A histidine on one helix of the target lies amid the binding site, where the starting nanobody meets it with both framework and CDR3 side chains. The target is YhcF, a GntR-family DNA-binding transcriptional regulator from Microbacteriaceae, or possibly one domain of it. All structures and changes in binding described here come from computation, with no laboratory measurement.

Target sequence: MLITVDPGARASLADQVAAQIRHAIARGEFRNGERLPSARELAAAVDVNMHTVLRAYAQLQDDGLIELRRGRGATVLRSGNASFDRLRSLVVELREQAETLGVPLDDLYAMIKGAR

Starting nanobody: QVQLQESGGGLVQAGGSLRLSCTTSGLDFGRTDMSWFRQAPGEEREFVGAITSSGGRTDYADSVKGRFTISRDNAKNTFYLQMNSLKTEDTAVYYCAALREGSEDDFVVLDYWGQGTQVTVSS

In silico complex, binder last:
Amino acid sequence: MLITVDPGARASLADQVAAQIRHAIARGEFRNGERLPSARELAAAVDVNMHTVLRAYAQLQDDGLIELRRGRGATVLRSGNASFDRLRSLVVELREQAETLGVPLDDLYAMIKGAR
Amino acid sequence: QVQLQESGGGLVQAGGSLRLSCTTSGLDFGRTDMSWFRQAPGEEREFVGAITSSGGRTDYADSVKGRFTISRDNAKNTFYLQMNSLKTEDTAVYYCAALREGSEDDFVVLDYWGQGTQVTVSS
């Protein structure tokens, strides 16, 4: 897992770290129960304060994507993967319906952007 | 023994500015990550921002990003928080914290803490 931060971006470093891990989980890059790096390992690798990584992991735990266990690190939850499995299924269904109805992909993107 | 001392707190009107300092002793400042936290009455202690020991990376809570700036001067063993565009919700006791070497737990960061300095922002 490669994580990079942009200190000049609007999002905090913790939000950037959390978002990249969330996206990796959403893409199916982790198996259920797979361990993430320790906060110390990740902080060293990304060159951020350890509190930044812990804040990112806390966000992911609050979202139900990971579990933090004392002395064991952070692990990806089945329920977290299952939440994204549902989203992926809906995306597949949406694309199938758009194809059936002859809606070009660019028009589908516009419909999604407008569905606030 | 490790000691951290905040200074520069006080009363300031909304929209004003204030600069906090944290002086340290008993630690290797050039190799120590530093952070600021704050605690309003009846609230839990809240992360404000952090800087790596190299001074290359800063992180801020969303509520203060763009208004607060963290810096360090390793020659003076001093850590700073510049607070601009202050709001009444910034009223709190502000603490500096130094990351304690040797923490092993993924959840538990052991820091050394200062005694805190009061910042009061009036409308």

Numbering is sequential along each chain rather than by an antibody scheme. Every substitution is in the binder and is made on the running best, initially the starting nanobody.

## Design 1: D111E

D111E is expected to hurt binding. In CDR3, D111 hydrogen bonds to target H51, and with glutamate the complex has no reliable pose. The charge is unchanged, so the extra methylene probably carries the carboxylate out of position.

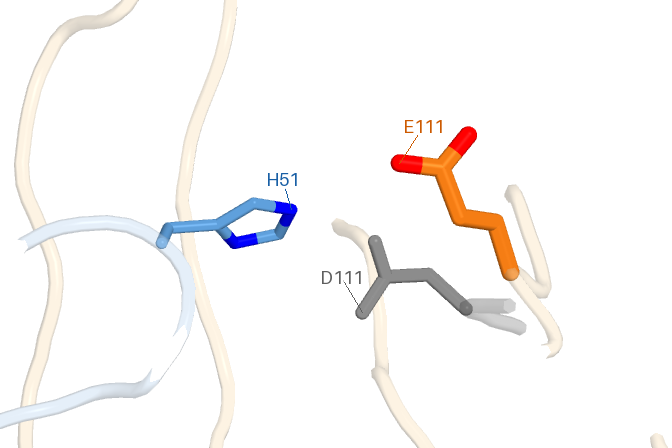
D111E beside target H51, with the old side chain in gray, the new one in orange and target residues in blue. The close-ups each come from a single predicted structure, whose polar contacts are dashed; the description keeps to bonds found in a majority of the models.

## Design 2: A50I, T58V, L99F, F107R

With A50I, T58V, L99F and F107R, predicted affinity decreases sharply. Binder A50 rests against target N49, and F107 lies along target L68, R69 and R70, while the other positions make only marginal contact. Crowding or repulsion between arginines could be responsible, but the new arrangement is too uncertain to tell.

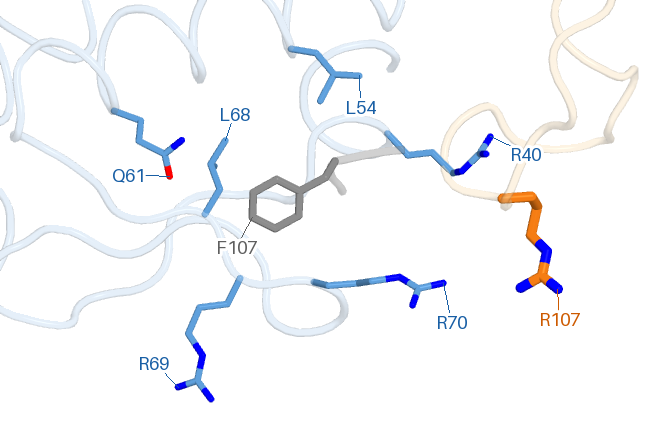
F107R, laid onto the earlier pose, with target R40, L68, R69 and R70.

## Design 3: D59I

D59I alone is predicted to destabilize the complex severely. This CDR2 aspartate hydrogen bonds to the target's L13 backbone and to its T52, and forms a salt bridge with its R55. Isoleucine's side chain can do none of this, which likely explains why no dependable pose remains.

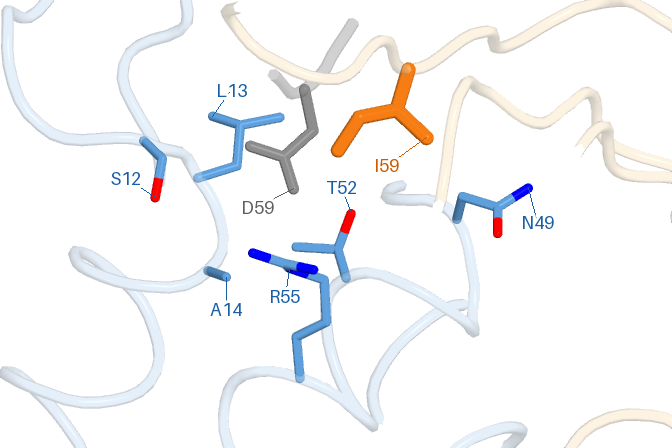
D59I among target L13, A14, T52 and R55.

## Design 4: S35L, D59E, D106R, D111R

S35L, D59E, D106R and D111R come out far behind in the prediction, with the binder's placement unresolved. S35 only grazes target H51, and D106 lies against target S38. The design lengthens the acid at 59 and reverses the charge at 106 and 111, so several polar contacts may suffer at once.

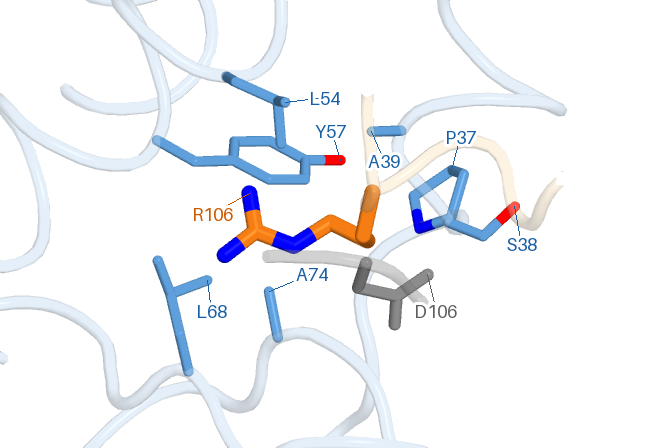
D106R, superimposed on the earlier pose, near target P37, S38 and A39.

## Design 5: S35Y, R57L, T58A, D59T

The modelled interaction gets much weaker with S35Y, R57L, T58A and D59T, and no pose can be trusted. Binder R57 hydrogen bonds to the backbone of target V46, which a leucine side chain cannot do. Threonine at 59 is polar but lacks the charge to pair with target R55. Either loss could contribute.

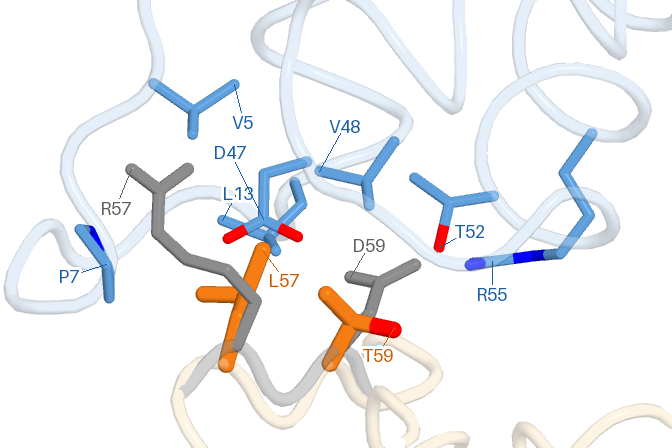
D59T and R57L on the earlier pose, with target L13, D47, T52 and R55.

## Design 6: S35N, G102T, D105M, D111Y

S35N, G102T, D105M and D111Y are expected to hurt binding badly. In the running best, G102 has no consistent contact, D105 forms a salt bridge with target R70, and D111 bonds to target H51. Both acids give way to larger neutral side chains, but without a credible pose the cause stays open.

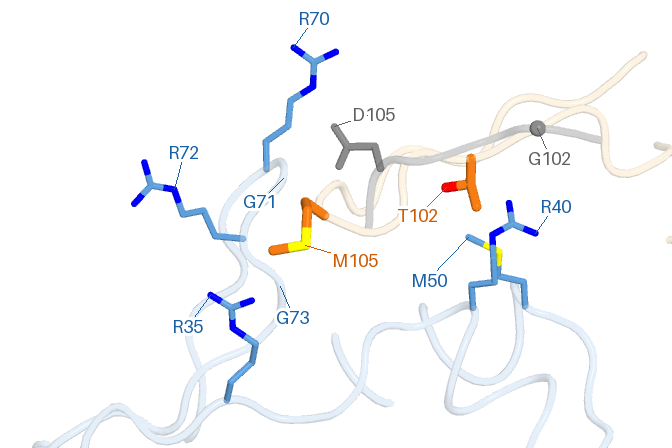
D105M and G102T, overlaid on the earlier pose, near target R40, R70 and G71.

## Design 7: S35N, R57N, D106Q, D111T

Predicted affinity decreases steeply with S35N, R57N, D106Q and D111T. The replacements are all polar, yet the binder finds no settled position. Contacts with target V46, S38 and H51 are all at stake, and given design 1, replacing D111 is one plausible cause.

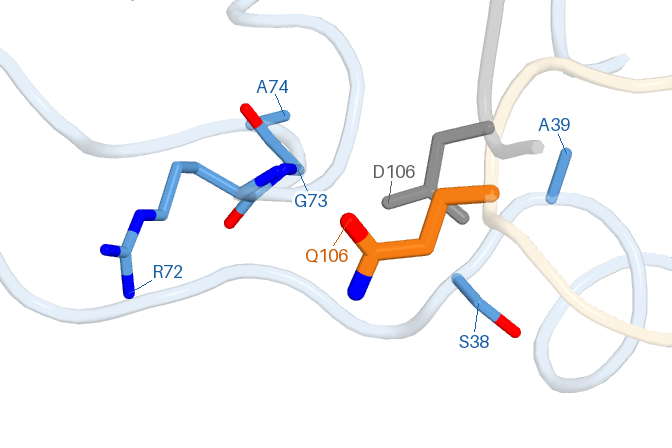
D106Q near target S38, A39 and G73.

## Design 8: I51S

I51S is predicted to stabilize the complex. The CDR2 isoleucine hardly reaches target N49, whereas the serine hydrogen bonds to it through its backbone. Binder M34 gains a backbone bond to N49 too, and binder R57 now touches target V48. Because the new bonds use the main chain, the smaller residue probably works by letting the binder settle closer. This becomes the running best.

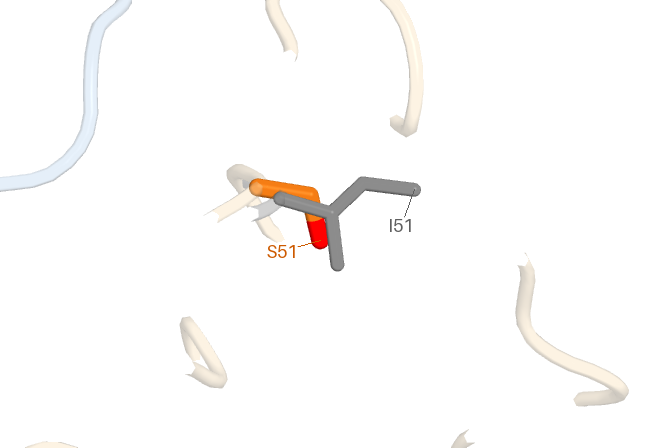
I51S, with no target residue near enough to be drawn.

## Design 9: D105Q

D105Q leaves predicted affinity essentially unchanged. The aspartate's salt bridge with target R70 disappears, and glutamine makes no lasting contact in its place. That bridge therefore seems to contribute little, perhaps because water competes for it. The running best keeps D105.

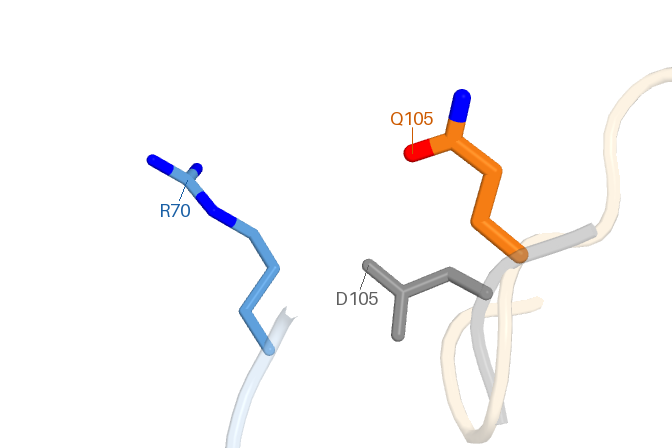
D105Q beside target R70.

## Design 10: R57Y, T58I, D106Y, D111T

R57Y, T58I, D106Y and D111T are predicted to destabilize the complex greatly. Binder R57 now lies against target V5, P7, D47 and V48, and D106 against target S38 and G73. Rigid rings may fit these spots poorly, but the acid facing target H51 is also gone, and the pose is too doubtful to separate the effects.

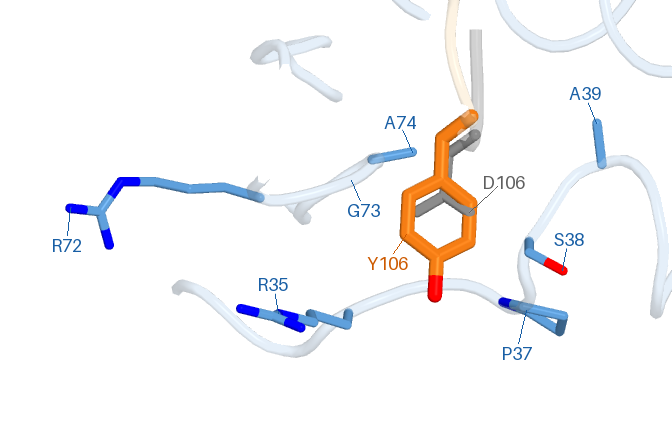
D106Y near target P37, S38, A39 and G73.

## Design 11: D33S, S51D, G56D, D106F

With D33S, S51D, G56D and D106F, the modelled interaction gets far weaker and loses any clear geometry. Binder D33 and G56 only brush target N49 and P7, respectively. The new aspartates in CDR2 could be repelled by target D47 or disturb the bond from binder S51 to N49, and phenylalanine at 106 adds considerable bulk.

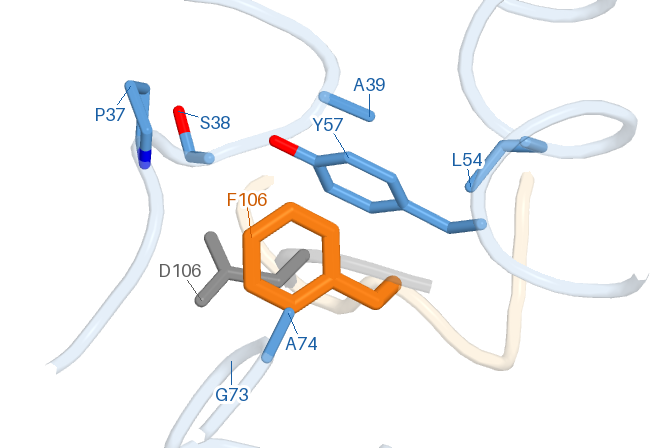
D106F with target S38, A39, Y57 and G73.

## Design 12: T52S, D59V, G102A, D111S

T52S, D59V, G102A and D111S fall well behind in the prediction, yielding no convincing pose. Binder T52 touches target V48 and G102 skims target R40, and both change only modestly. The likelier causes are the losses of D59 and D111, since replacing either one alone is already unfavorable.

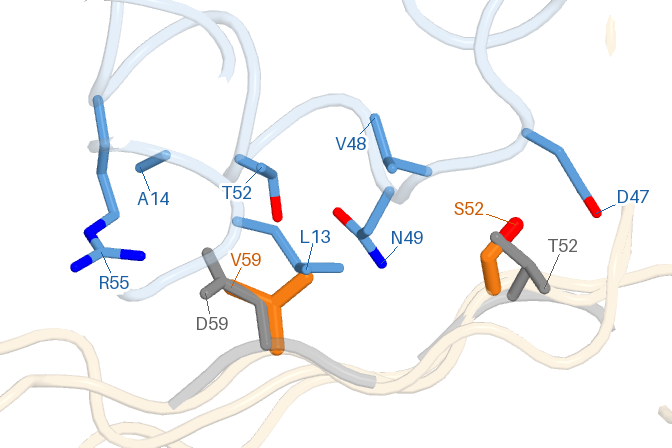
D59V and T52S, placed on the earlier pose, with target L13, V48, T52 and R55.

## Design 13: G30S, R57Q, F107G, D111Y

A large decrease in predicted affinity follows G30S, R57Q, F107G and D111Y. Binder G30 has no regular partner, but glycine at 107 removes the side chain lying along target L68 to R70, and tyrosine replaces the acid at target H51. With the pose undetermined, the effect of shortening binder R57 is unknown.

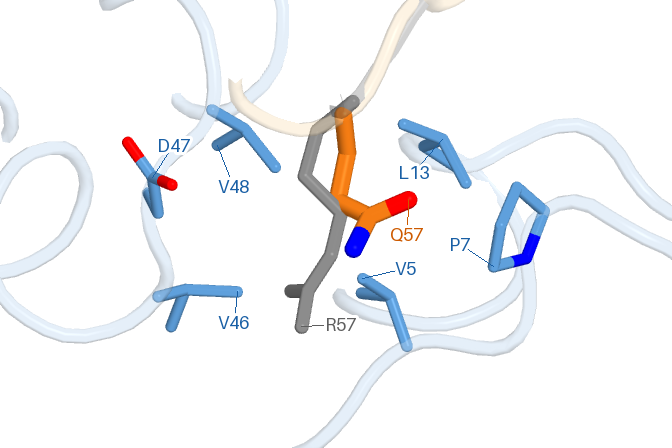
R57Q near target V5, P7, V46 and D47.

## Design 14: A50Q, S54H, D59W, F107E

A50Q, S54H, D59W and F107E are expected to hurt substantially, and the model cannot place the binder with confidence. Binder S54 hydrogen bonds to target D47, and A50 sits against target N49. Both grow larger, while tryptophan at 59 removes the charge paired with target R55, a loss that might suffice by itself.

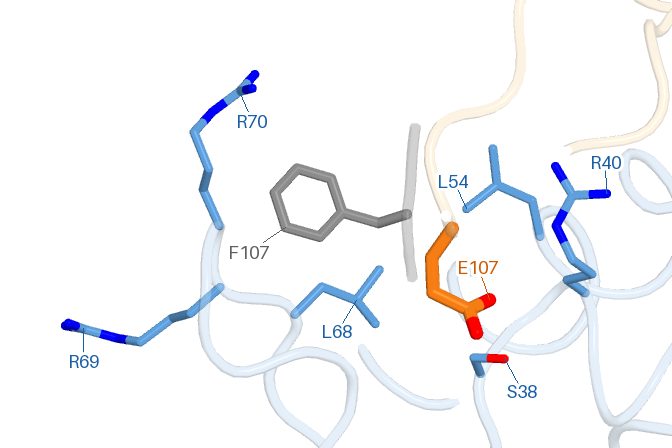
F107E, mapped onto the earlier pose, with target R40, L68, R69 and R70.

## Design 15: S51T, E101V, D105N, D106L

The modelled interaction becomes much weaker with S51T, E101V, D105N and D106L, leaving no reliable pose. Design 9 suggests that the charge at 105 is dispensable. Threonine restores branching at 51, and leucine puts a nonpolar group by target S38. Losing E101 also removes an acid near target R40, though their contact is faint. Any of these could matter.

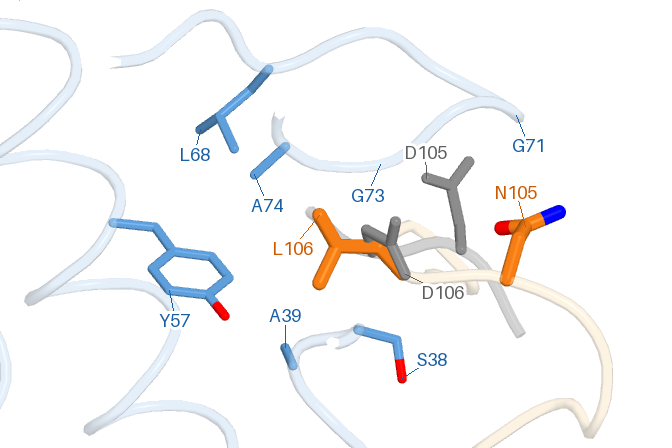
D106L and D105N near target S38, A39, G71 and G73.

## Design 16: D33E, S54R, F107N, V109A

D33E, S54R, F107N and V109A come out ahead in the prediction and form the new running best. In CDR1, the longer E33 lies against target N49 and hydrogen bonds to the backbone of target M50. Binder R54 gives up serine's bond to target D47.

In CDR3, N107 leaves target R69 and R70, keeps L68, touches S38 and bonds to the A39 backbone. Binder A109 retains only target M50, losing H51 and L54. Binder D106 gains main-chain bonds with target A39 and R40, and D105 bonds to the backbone of target G71. The smaller side chains may let the loop reseat, although no substitution is isolated.

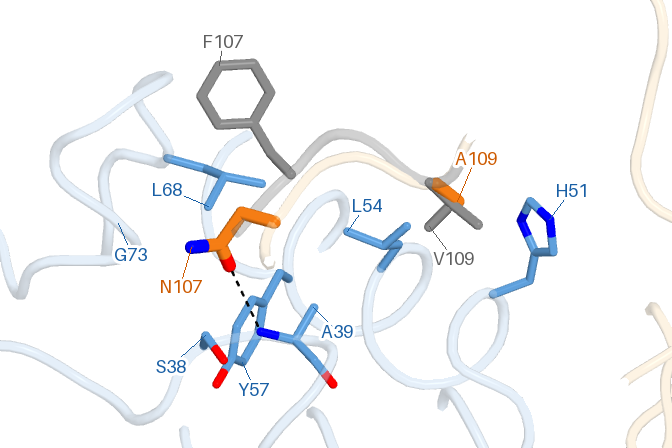
F107N and V109A with target S38, A39, H51, L54 and L68.

## Design 17: N107L

With N107L, predicted affinity decreases. Leucine touches target Y57, L68, R69 and G73 but loses asparagine's bond to the A39 backbone. Binder D106 shifts toward target S38 and a salt bridge with R35, giving up its main-chain bond to R40, and binder R57 leaves target V48. Asparagine's polar anchoring appears to be worth more than the added nonpolar contact, and N107 stays.

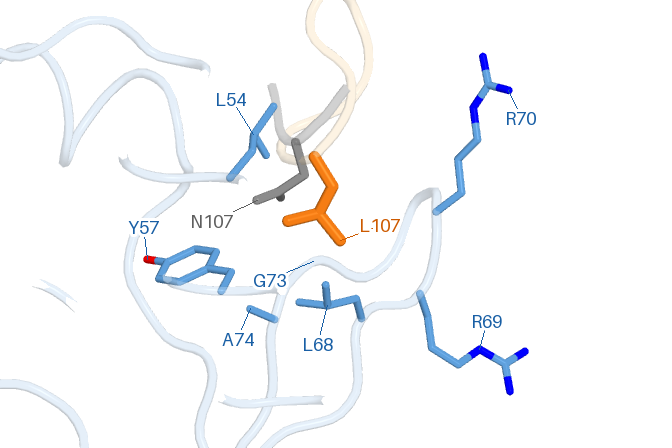
N107L among target Y57, L68, R69 and G73.

## Design 18: A50S, D105R, D106V, D111L

A50S, D105R, D106V and D111L are predicted to destabilize the complex markedly, and its geometry becomes uncertain. D106 by now forms a salt bridge with target R40, which valine cannot keep. Arginine at 105 would face target R70, and leucine at 111 cannot hydrogen bond to target H51. Stripping these acids from CDR3 is a plausible cause.

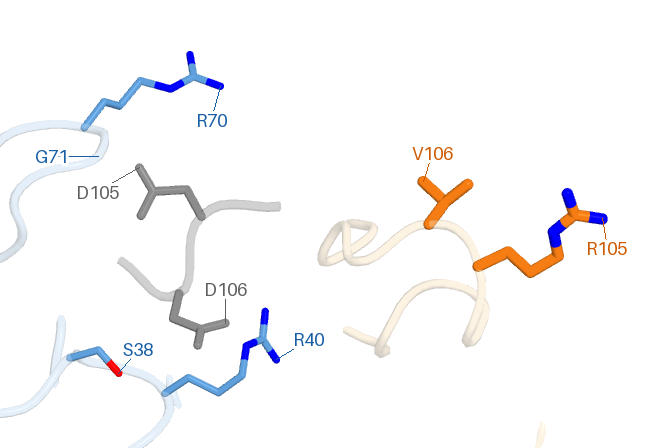
D106V and D105R, set on the earlier pose, with target S38, R40, R70 and G71.

## Design 19: D28T, T52S, G55R, R57N

D28T, T52S, G55R and R57N are expected to help, and all are carried forward. Position 28 stays clear of the target, while CDR2 gathers around target D47. Binder S52 adds hydrogen bonds to its side chain and backbone. Binder R55 forms a salt bridge with it where glycine had no steady contact, and binder R54 and R55 both bond to it through their main chains.

Binder N57 trades arginine's bond to the target V46 backbone for one to the D47 backbone, and D59 gains a bond to the target A14 backbone. Credit belongs to the group, though the result suggests that R57N and T52S were not the main liabilities in designs 7 and 12.

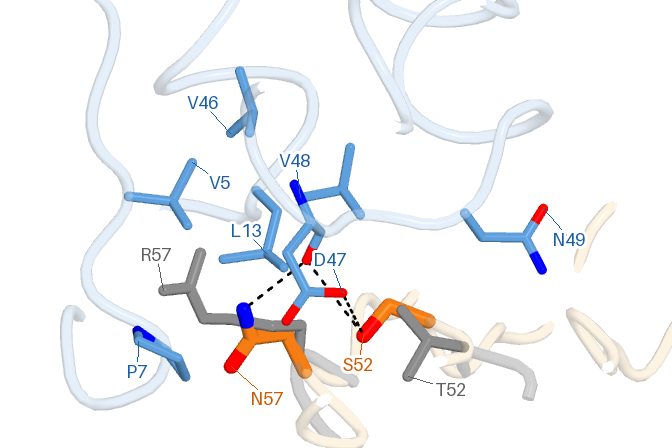
R57N and T52S with target P7, V46, D47 and V48.

## What the predictions favor

Design 19 is the best overall, combining the substitutions of designs 8, 16 and 19. It comes out far ahead of the start, with a confidently modelled interface.

Final nanobody: QVQLQESGGGLVQAGGSLRLSCTTSGLTFGRTEMSWFRQAPGEEREFVGASSSRRGNTDYADSVKGRFTISRDNAKNTFYLQMNSLKTEDTAVYYCAALREGSEDDNVALDYWGQGTQVTVSS

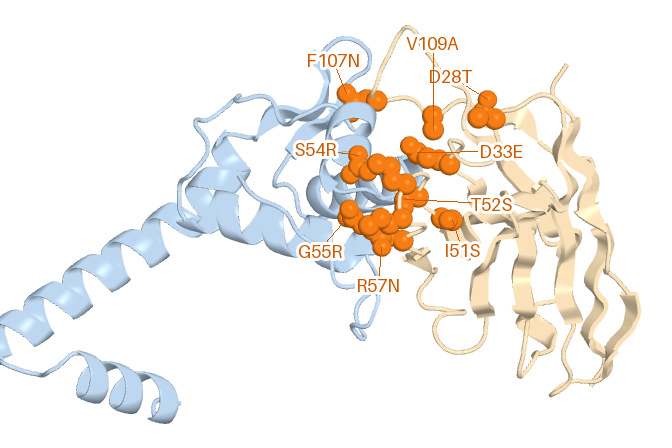
The final complex, with the target in pale blue, the binder in pale orange and side chains that differ from the start as orange spheres.

The predictions favor aspartate at binder 59, facing target L13, T52 and R55, and at 111, facing target H51. Every design replacing either falls behind, and at 111 even glutamate is disfavored. Framework F37 and F47 also flank H51, though they are never varied.

Small side chains at binder 51 and 52 suit the target's D47 to N49 loop, with serine at 51 supported by a single substitution. Binder R55 and N57 beside target D47, and E33 and A109 beside target M50, are supported only in combination. In CDR3, asparagine is preferred to leucine at 107, apparently helping D106 lie against target A39 and R40. Replacements of D106 all fare poorly, but none is tested alone.

The main things to avoid are losing the aspartates at 59 and 111, putting a bulky branched residue at 51, and trading hydrogen bonds to the target backbone for nonpolar contact at 107. Not every charge pair needs protecting, as the one between binder D105 and target R70 can be removed with little predicted cost.